The target is the disease resistance protein RPM1 from Acorus calamus.

Target sequence, possibly a single domain of the protein: MPCLKELSLWRCRELKRLPRGIEHLTTLQELRMDNMSEELLERMRGQGVDREKISHTPKVIHVRHNSNGEYKEEMFS

Starting nanobody, numbered sequentially rather than by an antibody scheme: EVQLVESGGGLVQAGGSLGLSCSASGLILIGYATGWYRQAPGKQREFVARIQFLIPPEYADTVKGRFTISRDNAKNTVYLQMNSLKPEDTAVYYCSSPDRYGREYWGQGTLVTVSS

Backbone model:
């Protein structure tokens, strides 16, 4: 695998879970997600089944701009 | 400074093919969503295609089956192969990518003209 440090997933609302293979990006320092589905986000919250897939990534953040221009952040680690 | 530079535009006859490329400096594209957009005269800019690492490419319904987005990571370049071109595809084509903070960068555009 390349030594990818940063990955941004952008406006993929049809994606219901973290993409296959993301758990192998062990050098990843930041995962940024923009306007993803709530189903995907619930899998990473609390006791969600995808939490372990991002456990080696120090910064995991989701941001959302709604139609009013409001900006919301959520950190997952 | 982030710069995106499109190339490959030109004049092509309907039914023909044309390949566009988007080269980047100041941003390593593999880690970000890179997309192609287009704007015809008098119309709003519209989404054409997007490529993201680990995610299948996305396409607008109007281009599915005719256009293919791809990436060459060694060249830090994203491509748009356009086949079966129609006059309705005439537009300025733009490459765009966010940075790590979500700020969107745009190229200057490359003109594609499809004659009947």
């Amino acid at each position: 695998m390349p030594c990818l440090k940063e990955l941004s997933l952008w406006r993929c609302r049809e994606l219901k879970r973290l993409p296959r293979g993301i758990e192998h990006l062990t050098t990843l320092q930041e995962l940024r997600m923009d306007n993803m589905s709530e189903e995907l986000l619930e899998r990473m919250r609390g006791q969600g089944v995808d939490r372990e897939k991002i456990s080696h990534t120090p910064k995991v953040i989701h941001v959302r701009h709604n139609s009013n221009g409001e900006y919301k952040e959520e950190m997952f680690s | 400074e982030v710069q995106l530079v499109e190339s490959g535009g030109g004049l092509v006859q309907a039914g023909g093919s044309l390949g566009l490329s988007c080269s980047a400096s100041g941003l390593i594209l593999i880690g970000y969503a890179t997309g192609w957009y287009r704007q015809a005269p008098g119309k709003q800019r519209e989404f054409v295609a997007r490529i993201q690492f680990l995610i299948p490419p996305e396409y607008a319904d109007t281009v599915k089956g005719r256009f293919t987005i791809s990436r060459d990571n060694a060249k830090n370049t994203v491509y748009l192969q356009m086949n079966s071109l129609k006059p309705e595809d005439t537009a300025v084509y733009y490459c765009s990518s966010p940075d790590r903070y979500g700020r969107e960068y745009w190229g200057q555009g490359t003109l594609v003209t499809v004659s009947s």

Every structure and binding outcome here is a prediction drawn from a modelled interface, not a measurement.

Do the CDR2 swaps F53L and E58W compromise binding relative to the starting nanobody? No, they are predicted to roughly match it, so it remains the parent sequence. Binder F53 rests against target L4, L7 and L25, while the smaller leucine keeps only L7. Binder E58 only grazes the target, and tryptophan finds no lasting contact there. Full coverage of this leucine patch seems dispensable.

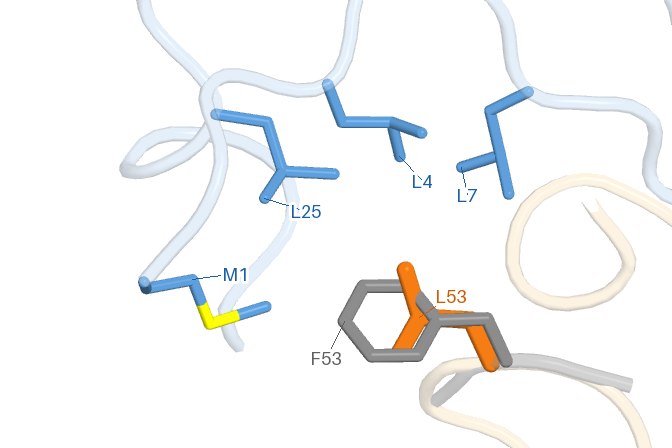
F53L beside target M1, L4, L7 and L25, with the old side chain in gray, the new one in orange and target residues in blue. Here and below, any dashes link polar atoms that lie close in one sampled model; the text counts only contacts that most of the models share.

If R50E and Q52F in CDR2 were the only differences from the parent sequence, would binding remain the same? No, it is predicted to decrease, and both are dropped. Binder Q52 lies against target W10 and hydrogen bonds to its backbone, while binder R50 brushes target W10 and R11. The variant cannot be placed reliably. Phenylalanine cannot form that hydrogen bond and glutamate reverses a charge, so either could be responsible.

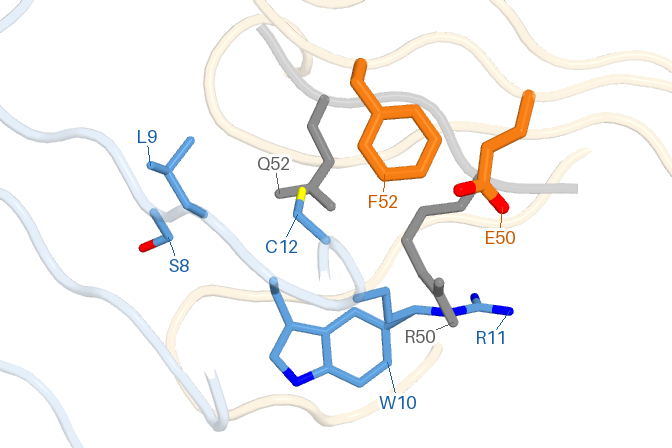
Q52F and R50E with target S8, L9, W10, R11 and C12.

Suppose R100H and G102V were introduced into CDR3. What would happen to binding? Little change is predicted, and the parent sequence stays. Binder R100 forms salt bridges with target E6 and E30, whereas histidine settles against target R32, M33, D34 and V63. Binder V102 has no stable partner, and binder E104 loses its contacts with target W10 and R11. The new packing may offset the lost charge pairs.

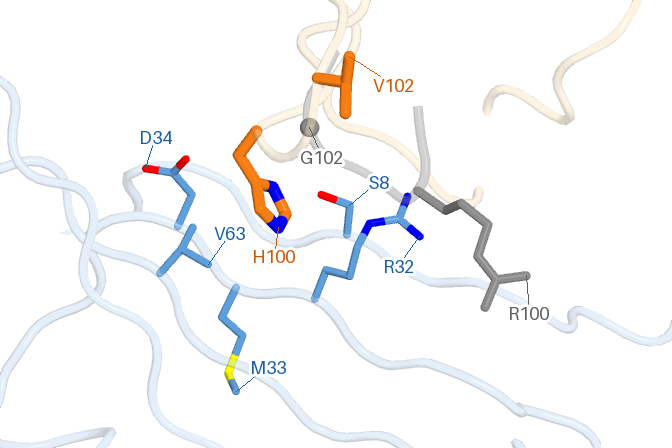
R100H and G102V near target R32, M33, D34 and V63, with the old binder laid onto the new pose.

How do I30L in CDR1 and I55Y in CDR2 change binding to the target? They erode predicted binding and are discarded. Binder I30 only skims target L4 and L7, but binder I55 nestles among target L9, C12 and L15. No dependable pose emerges for the variant. A bulky tyrosine may fit that hydrophobic patch poorly, though this trial does not separate the swaps.

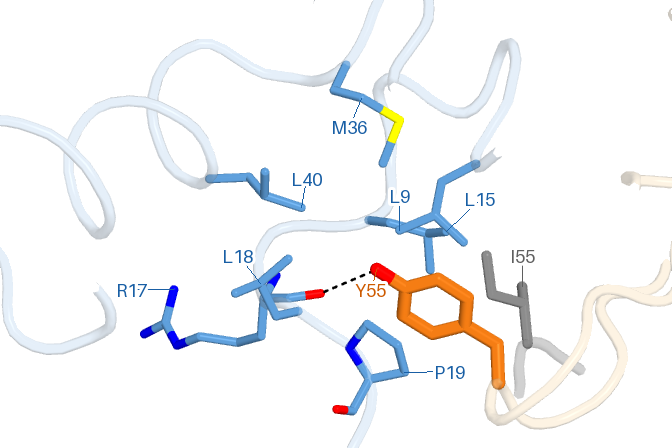
I55Y among target L9, L15, R17, L18, P19, M36 and L40.

Do G102N and E104D in CDR3 compromise binding? No, modelled binding is about level with the parent sequence, which is retained. Binder N102 gains a hydrogen bond to target D34. Meanwhile, shortening binder E104 to aspartate removes its salt bridge with target R11 and its packing against target W10. The gain and the losses may cancel.

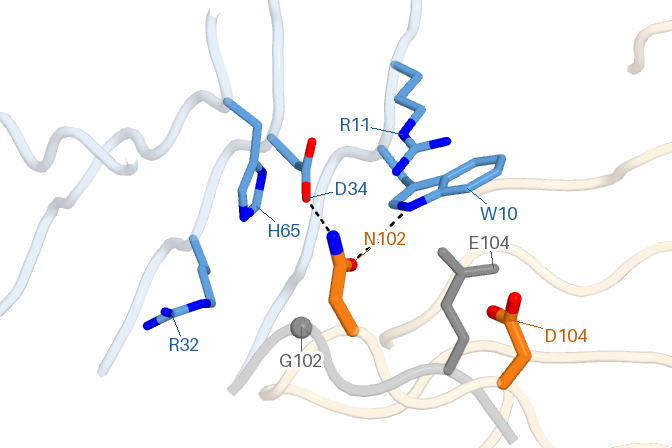
G102N and E104D with target W10, R11, R32, D34 and H65.

If I30V in CDR1 and G102R in CDR3 were the only differences, would binding remain the same? Yes, it is expected to stay about the same, and neither is kept. Binder position 30 remains marginal. Binder R102 reaches target D34 and H65, forming a salt bridge with the aspartate, but also sits near target R11, while binder R100 now lies close to target R32. Repulsion between these arginines may use up the benefit.

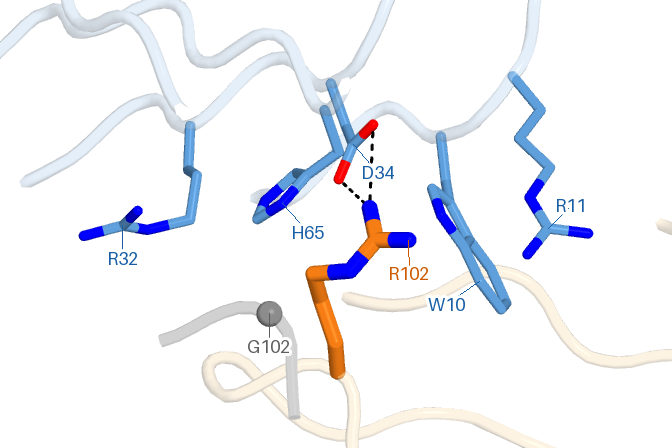
G102R with target W10, R11, R32, D34 and H65.

Suppose G31S in CDR1 and R100K in CDR3 were introduced. What would happen to binding? It is predicted to improve, and this variant becomes the parent sequence. Binder S31 preserves the backbone hydrogen bond with target S8 and adds a bond to the backbone of target E6. Binder K100 no longer packs against target E6 but keeps the salt bridges to E6 and E30. The serine hydroxyl is a plausible contributor, although lysine may share the credit.

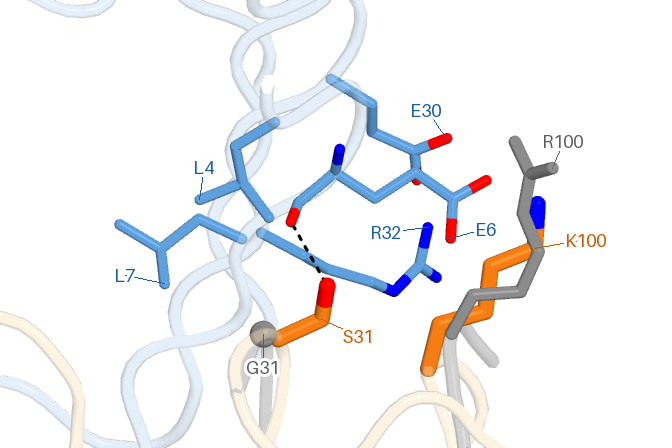
R100K and G31S with target L4, E6, L7, E30 and R32.

How do Y32D in CDR1 and L54R in CDR2 change binding? They sharply erode predicted binding, and neither carries forward. Binder Y32 hydrogen bonds to target E6 and leans on S8, while binder L54 sits against target P19 and I22. The variant has no trustworthy pose. Plausibly, aspartate is repelled by target E6, and a charged arginine suits the nonpolar patch poorly.

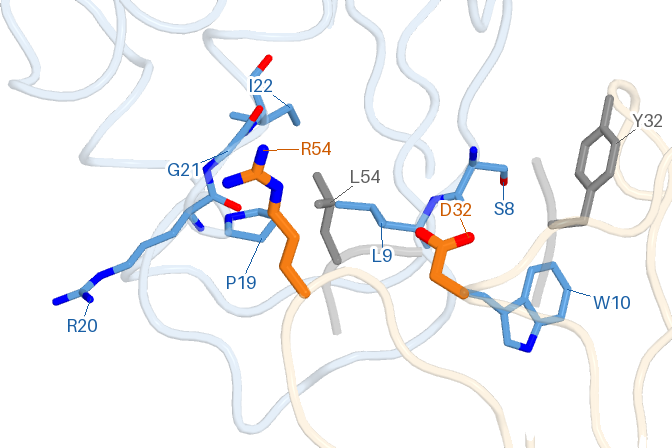
L54R and Y32D near target S8, W10, P19 and I22, with the variant laid onto the earlier design's pose.

Do Y32Q in CDR1 and E58D in CDR2 compromise binding relative to the parent sequence? Yes, the predicted loss is large, and both are rejected. Binder Q32 hydrogen bonds to target S8, replacing tyrosine's packing there and its bond to target E6. Binder E58 lies near the like-charged target E14, and aspartate makes no persistent contact. Losing the ring may matter in this setting, but the contacts do not explain so large a drop.

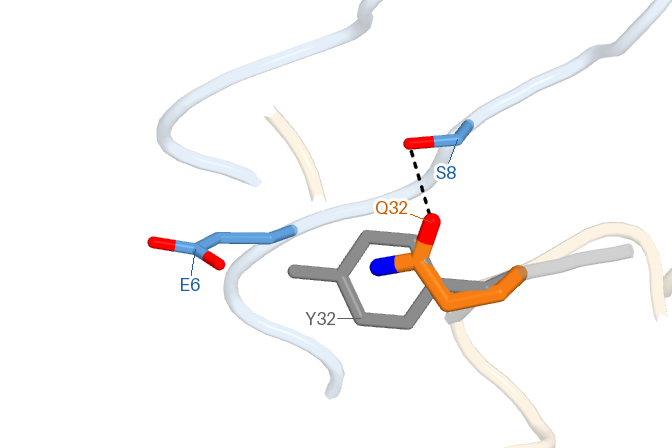
Y32Q with target E6 and S8.

If I55D and E58R in CDR2 were the only differences, would binding remain the same? No, it is predicted to fall steeply, so the parent sequence stands. Binder I55 is tucked against target L9, C12, L15 and P19, and the variant yields no credible pose. Arginine at binder position 58 might complement target E14, but burying an aspartate in that hydrophobic patch probably costs far more.

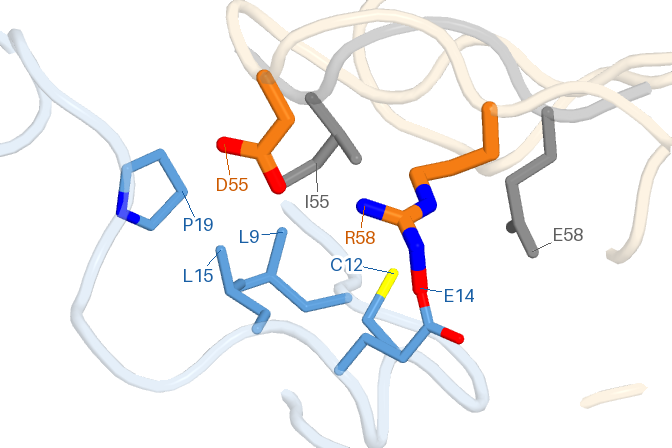
I55D and E58R with target L9, C12, E14, L15 and P19.

Suppose Q52D and L54F were introduced into CDR2. What would happen to binding? It is expected to weaken greatly, and both are set aside. In the parent sequence, binder Q52 engages target W10 and binder L54 meets target P19 and I22, but the variant's placement is uncertain. Aspartate lacks glutamine's reach and hydrogen bond donor, and phenylalanine may crowd the space that leucine fills. Either could account for the loss.

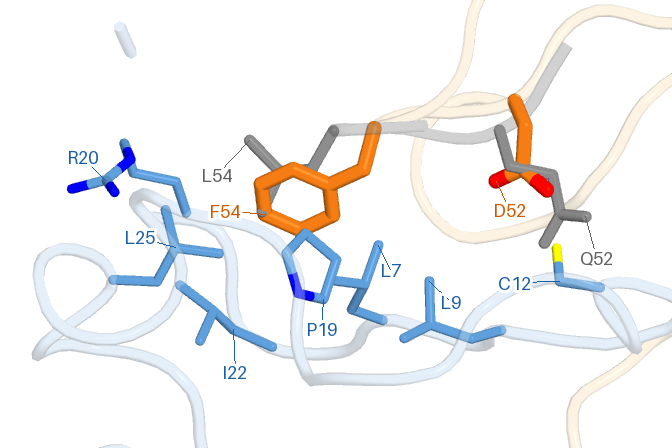
L54F and Q52D with target L7, L9, C12, P19, R20, I22 and L25.

How do Y32F in CDR1 and F53Y in CDR2 change binding? They leave predicted binding essentially as is, and the parent sequence is unchanged. Binder F32 still rests on target S8 but loses the hydrogen bond to target E6. Binder Y53 covers target L4, L7 and L25 just as phenylalanine does. Neither hydroxyl appears decisive.

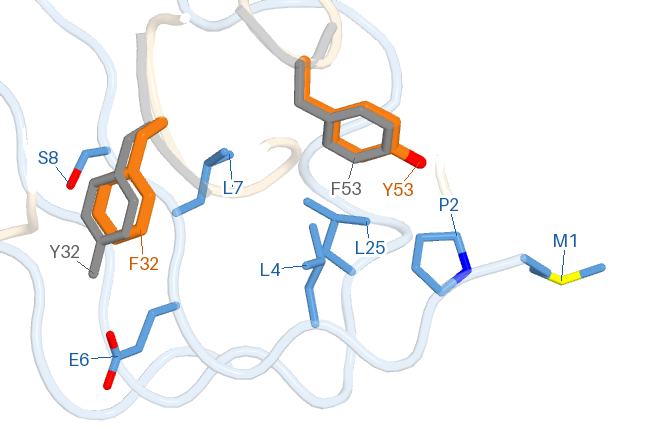
F53Y and Y32F with target L4, E6, L7, S8 and L25.

Do Y32R in CDR1 and K100T in CDR3 compromise binding? No, they bring a large predicted improvement and form the new parent sequence. Binder T100 gives up the salt bridges to target E6 and E30. Instead it packs against target R32 and D34, hydrogen bonds to that arginine, and makes backbone hydrogen bonds to target R32 and H65. Binder Y101 also comes to rest on target R32.

The binder's own R32 only grazes target S8, and binder S31 loses its bond to target E6. A small, polar threonine may let CDR3 fit more closely against the target's strands, though neither swap is tested alone.

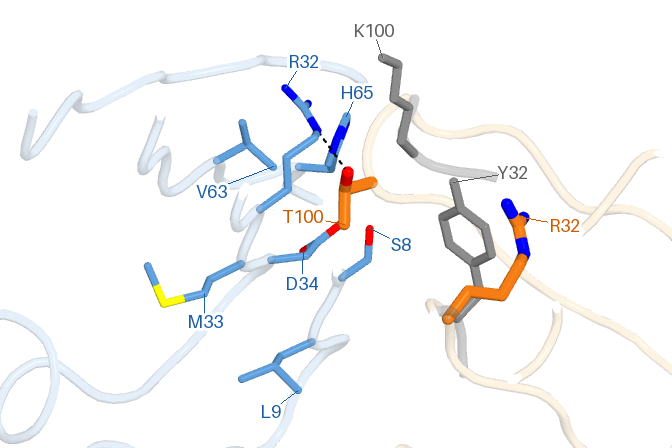
K100T and Y32R near target S8, R32, D34 and H65, with the old binder laid onto the new pose.

If F53S in CDR2 and G102N in CDR3 were the only differences, would binding remain the same? No, it is predicted to increase, and both join the parent sequence. Serine gives up binder F53's packing against target P2, L4, L7 and L25, while binder I30 shifts from target P2 to M1. Binder N102 sits against target H65, which glycine hardly reaches. G102N brings no net gain alongside E104D in the earlier trial, so any benefit from it probably depends on its neighbours.

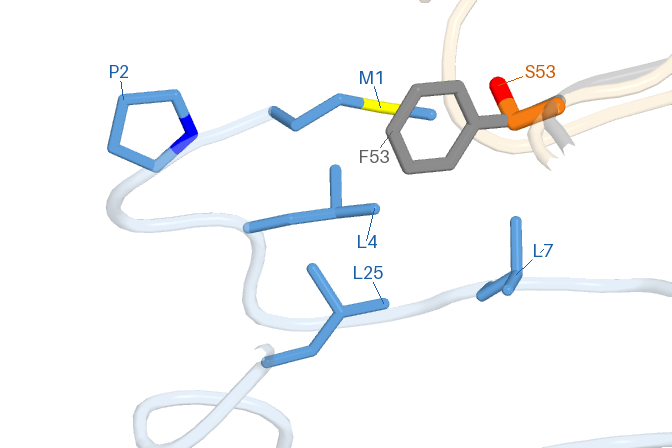
F53S with target M1, P2, L4, L7 and L25.

Suppose S31A in CDR1 and Y101R in CDR3 were introduced. What would happen to binding? It is predicted to weaken, and neither is adopted. Binder A31 retains the backbone bond with target S8. Binder R101 gains a salt bridge to target E30 but presses its positive charge against target R32, and binder T100 loses its backbone bond to that residue. Disruption around target R32 is a likely cause, though the alanine may contribute.

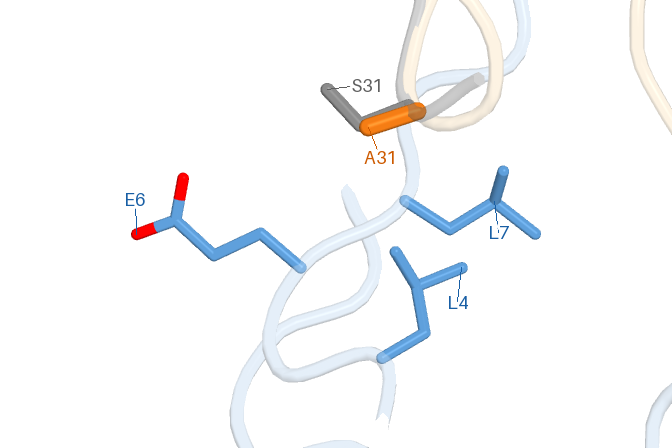
S31A with target L4, E6 and L7.

How do S31G in CDR1 and N102G in CDR3 change binding? They erode predicted binding, so the parent sequence holds. Binder G31 keeps the backbone bond with target S8, but binder G102 has only a glancing contact with target H65. New packing of binder I30 against target L4, and binder A33 against target W10, does not compensate. The reduced H65 contact or the flexibility of two glycines could explain the decline.

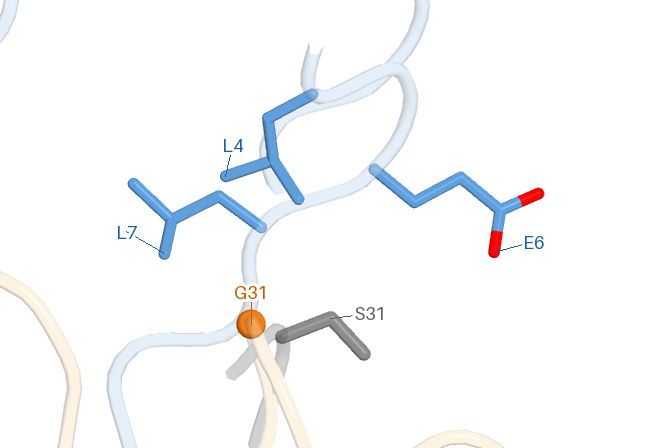
S31G with target L4, E6 and L7.

The best design overall carries G31S, Y32R, F53S, R100T and G102N. Its interface is modelled with confidence, and it is predicted to bind far better than the starting nanobody.

Its sequence is: EVQLVESGGGLVQAGGSLGLSCSASGLILISRATGWYRQAPGKQREFVARIQSLIPPEYADTVKGRFTISRDNAKNTVYLQMNSLKPEDTAVYYCSSPDTYNREYWGQGTLVTVSS

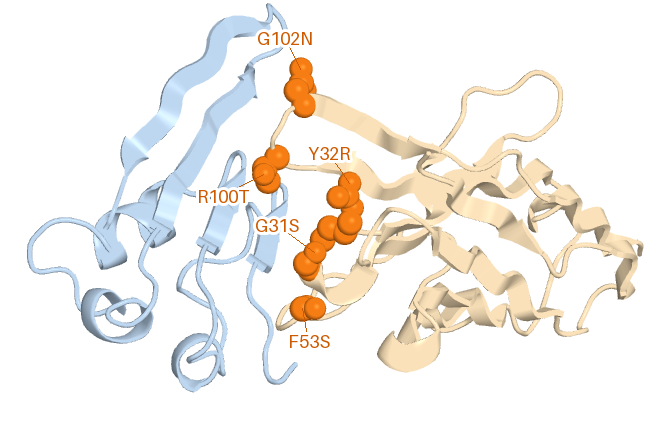
The whole final complex, with the target in pale blue, the binder in pale orange and the side chains that differ from the start as orange spheres.

Against this target, the predictions favor medium-sized aliphatic side chains in CDR2, with binder L54 on target M1, P19 and I22, and binder I55 on target L9, C12, L15 and P19. They also favor a neutral hydrogen bonding glutamine at binder position 52, which joins binder R50, P98 and D99 around target W10. Every trial that puts a charged or aromatic residue at binder position 52, 54 or 55 fares worse, although swaps always come in pairs.

In CDR3, the predictions favor a small polar T100, an aromatic Y101 and a neutral amide at N102, together covering target R32, D34 and H65. Salt bridges to target E6 and E30 appear dispensable, and a positive charge beside target R32 looks best avoided. In CDR1, they favor serine at position 31, whose backbone pairs with target S8. Binder position 32 accepts tyrosine or phenylalanine, or arginine alongside T100, whereas the variants with aspartate or glutamine there fare far worse. Binder position 53 does not appear to need a large hydrophobic side chain.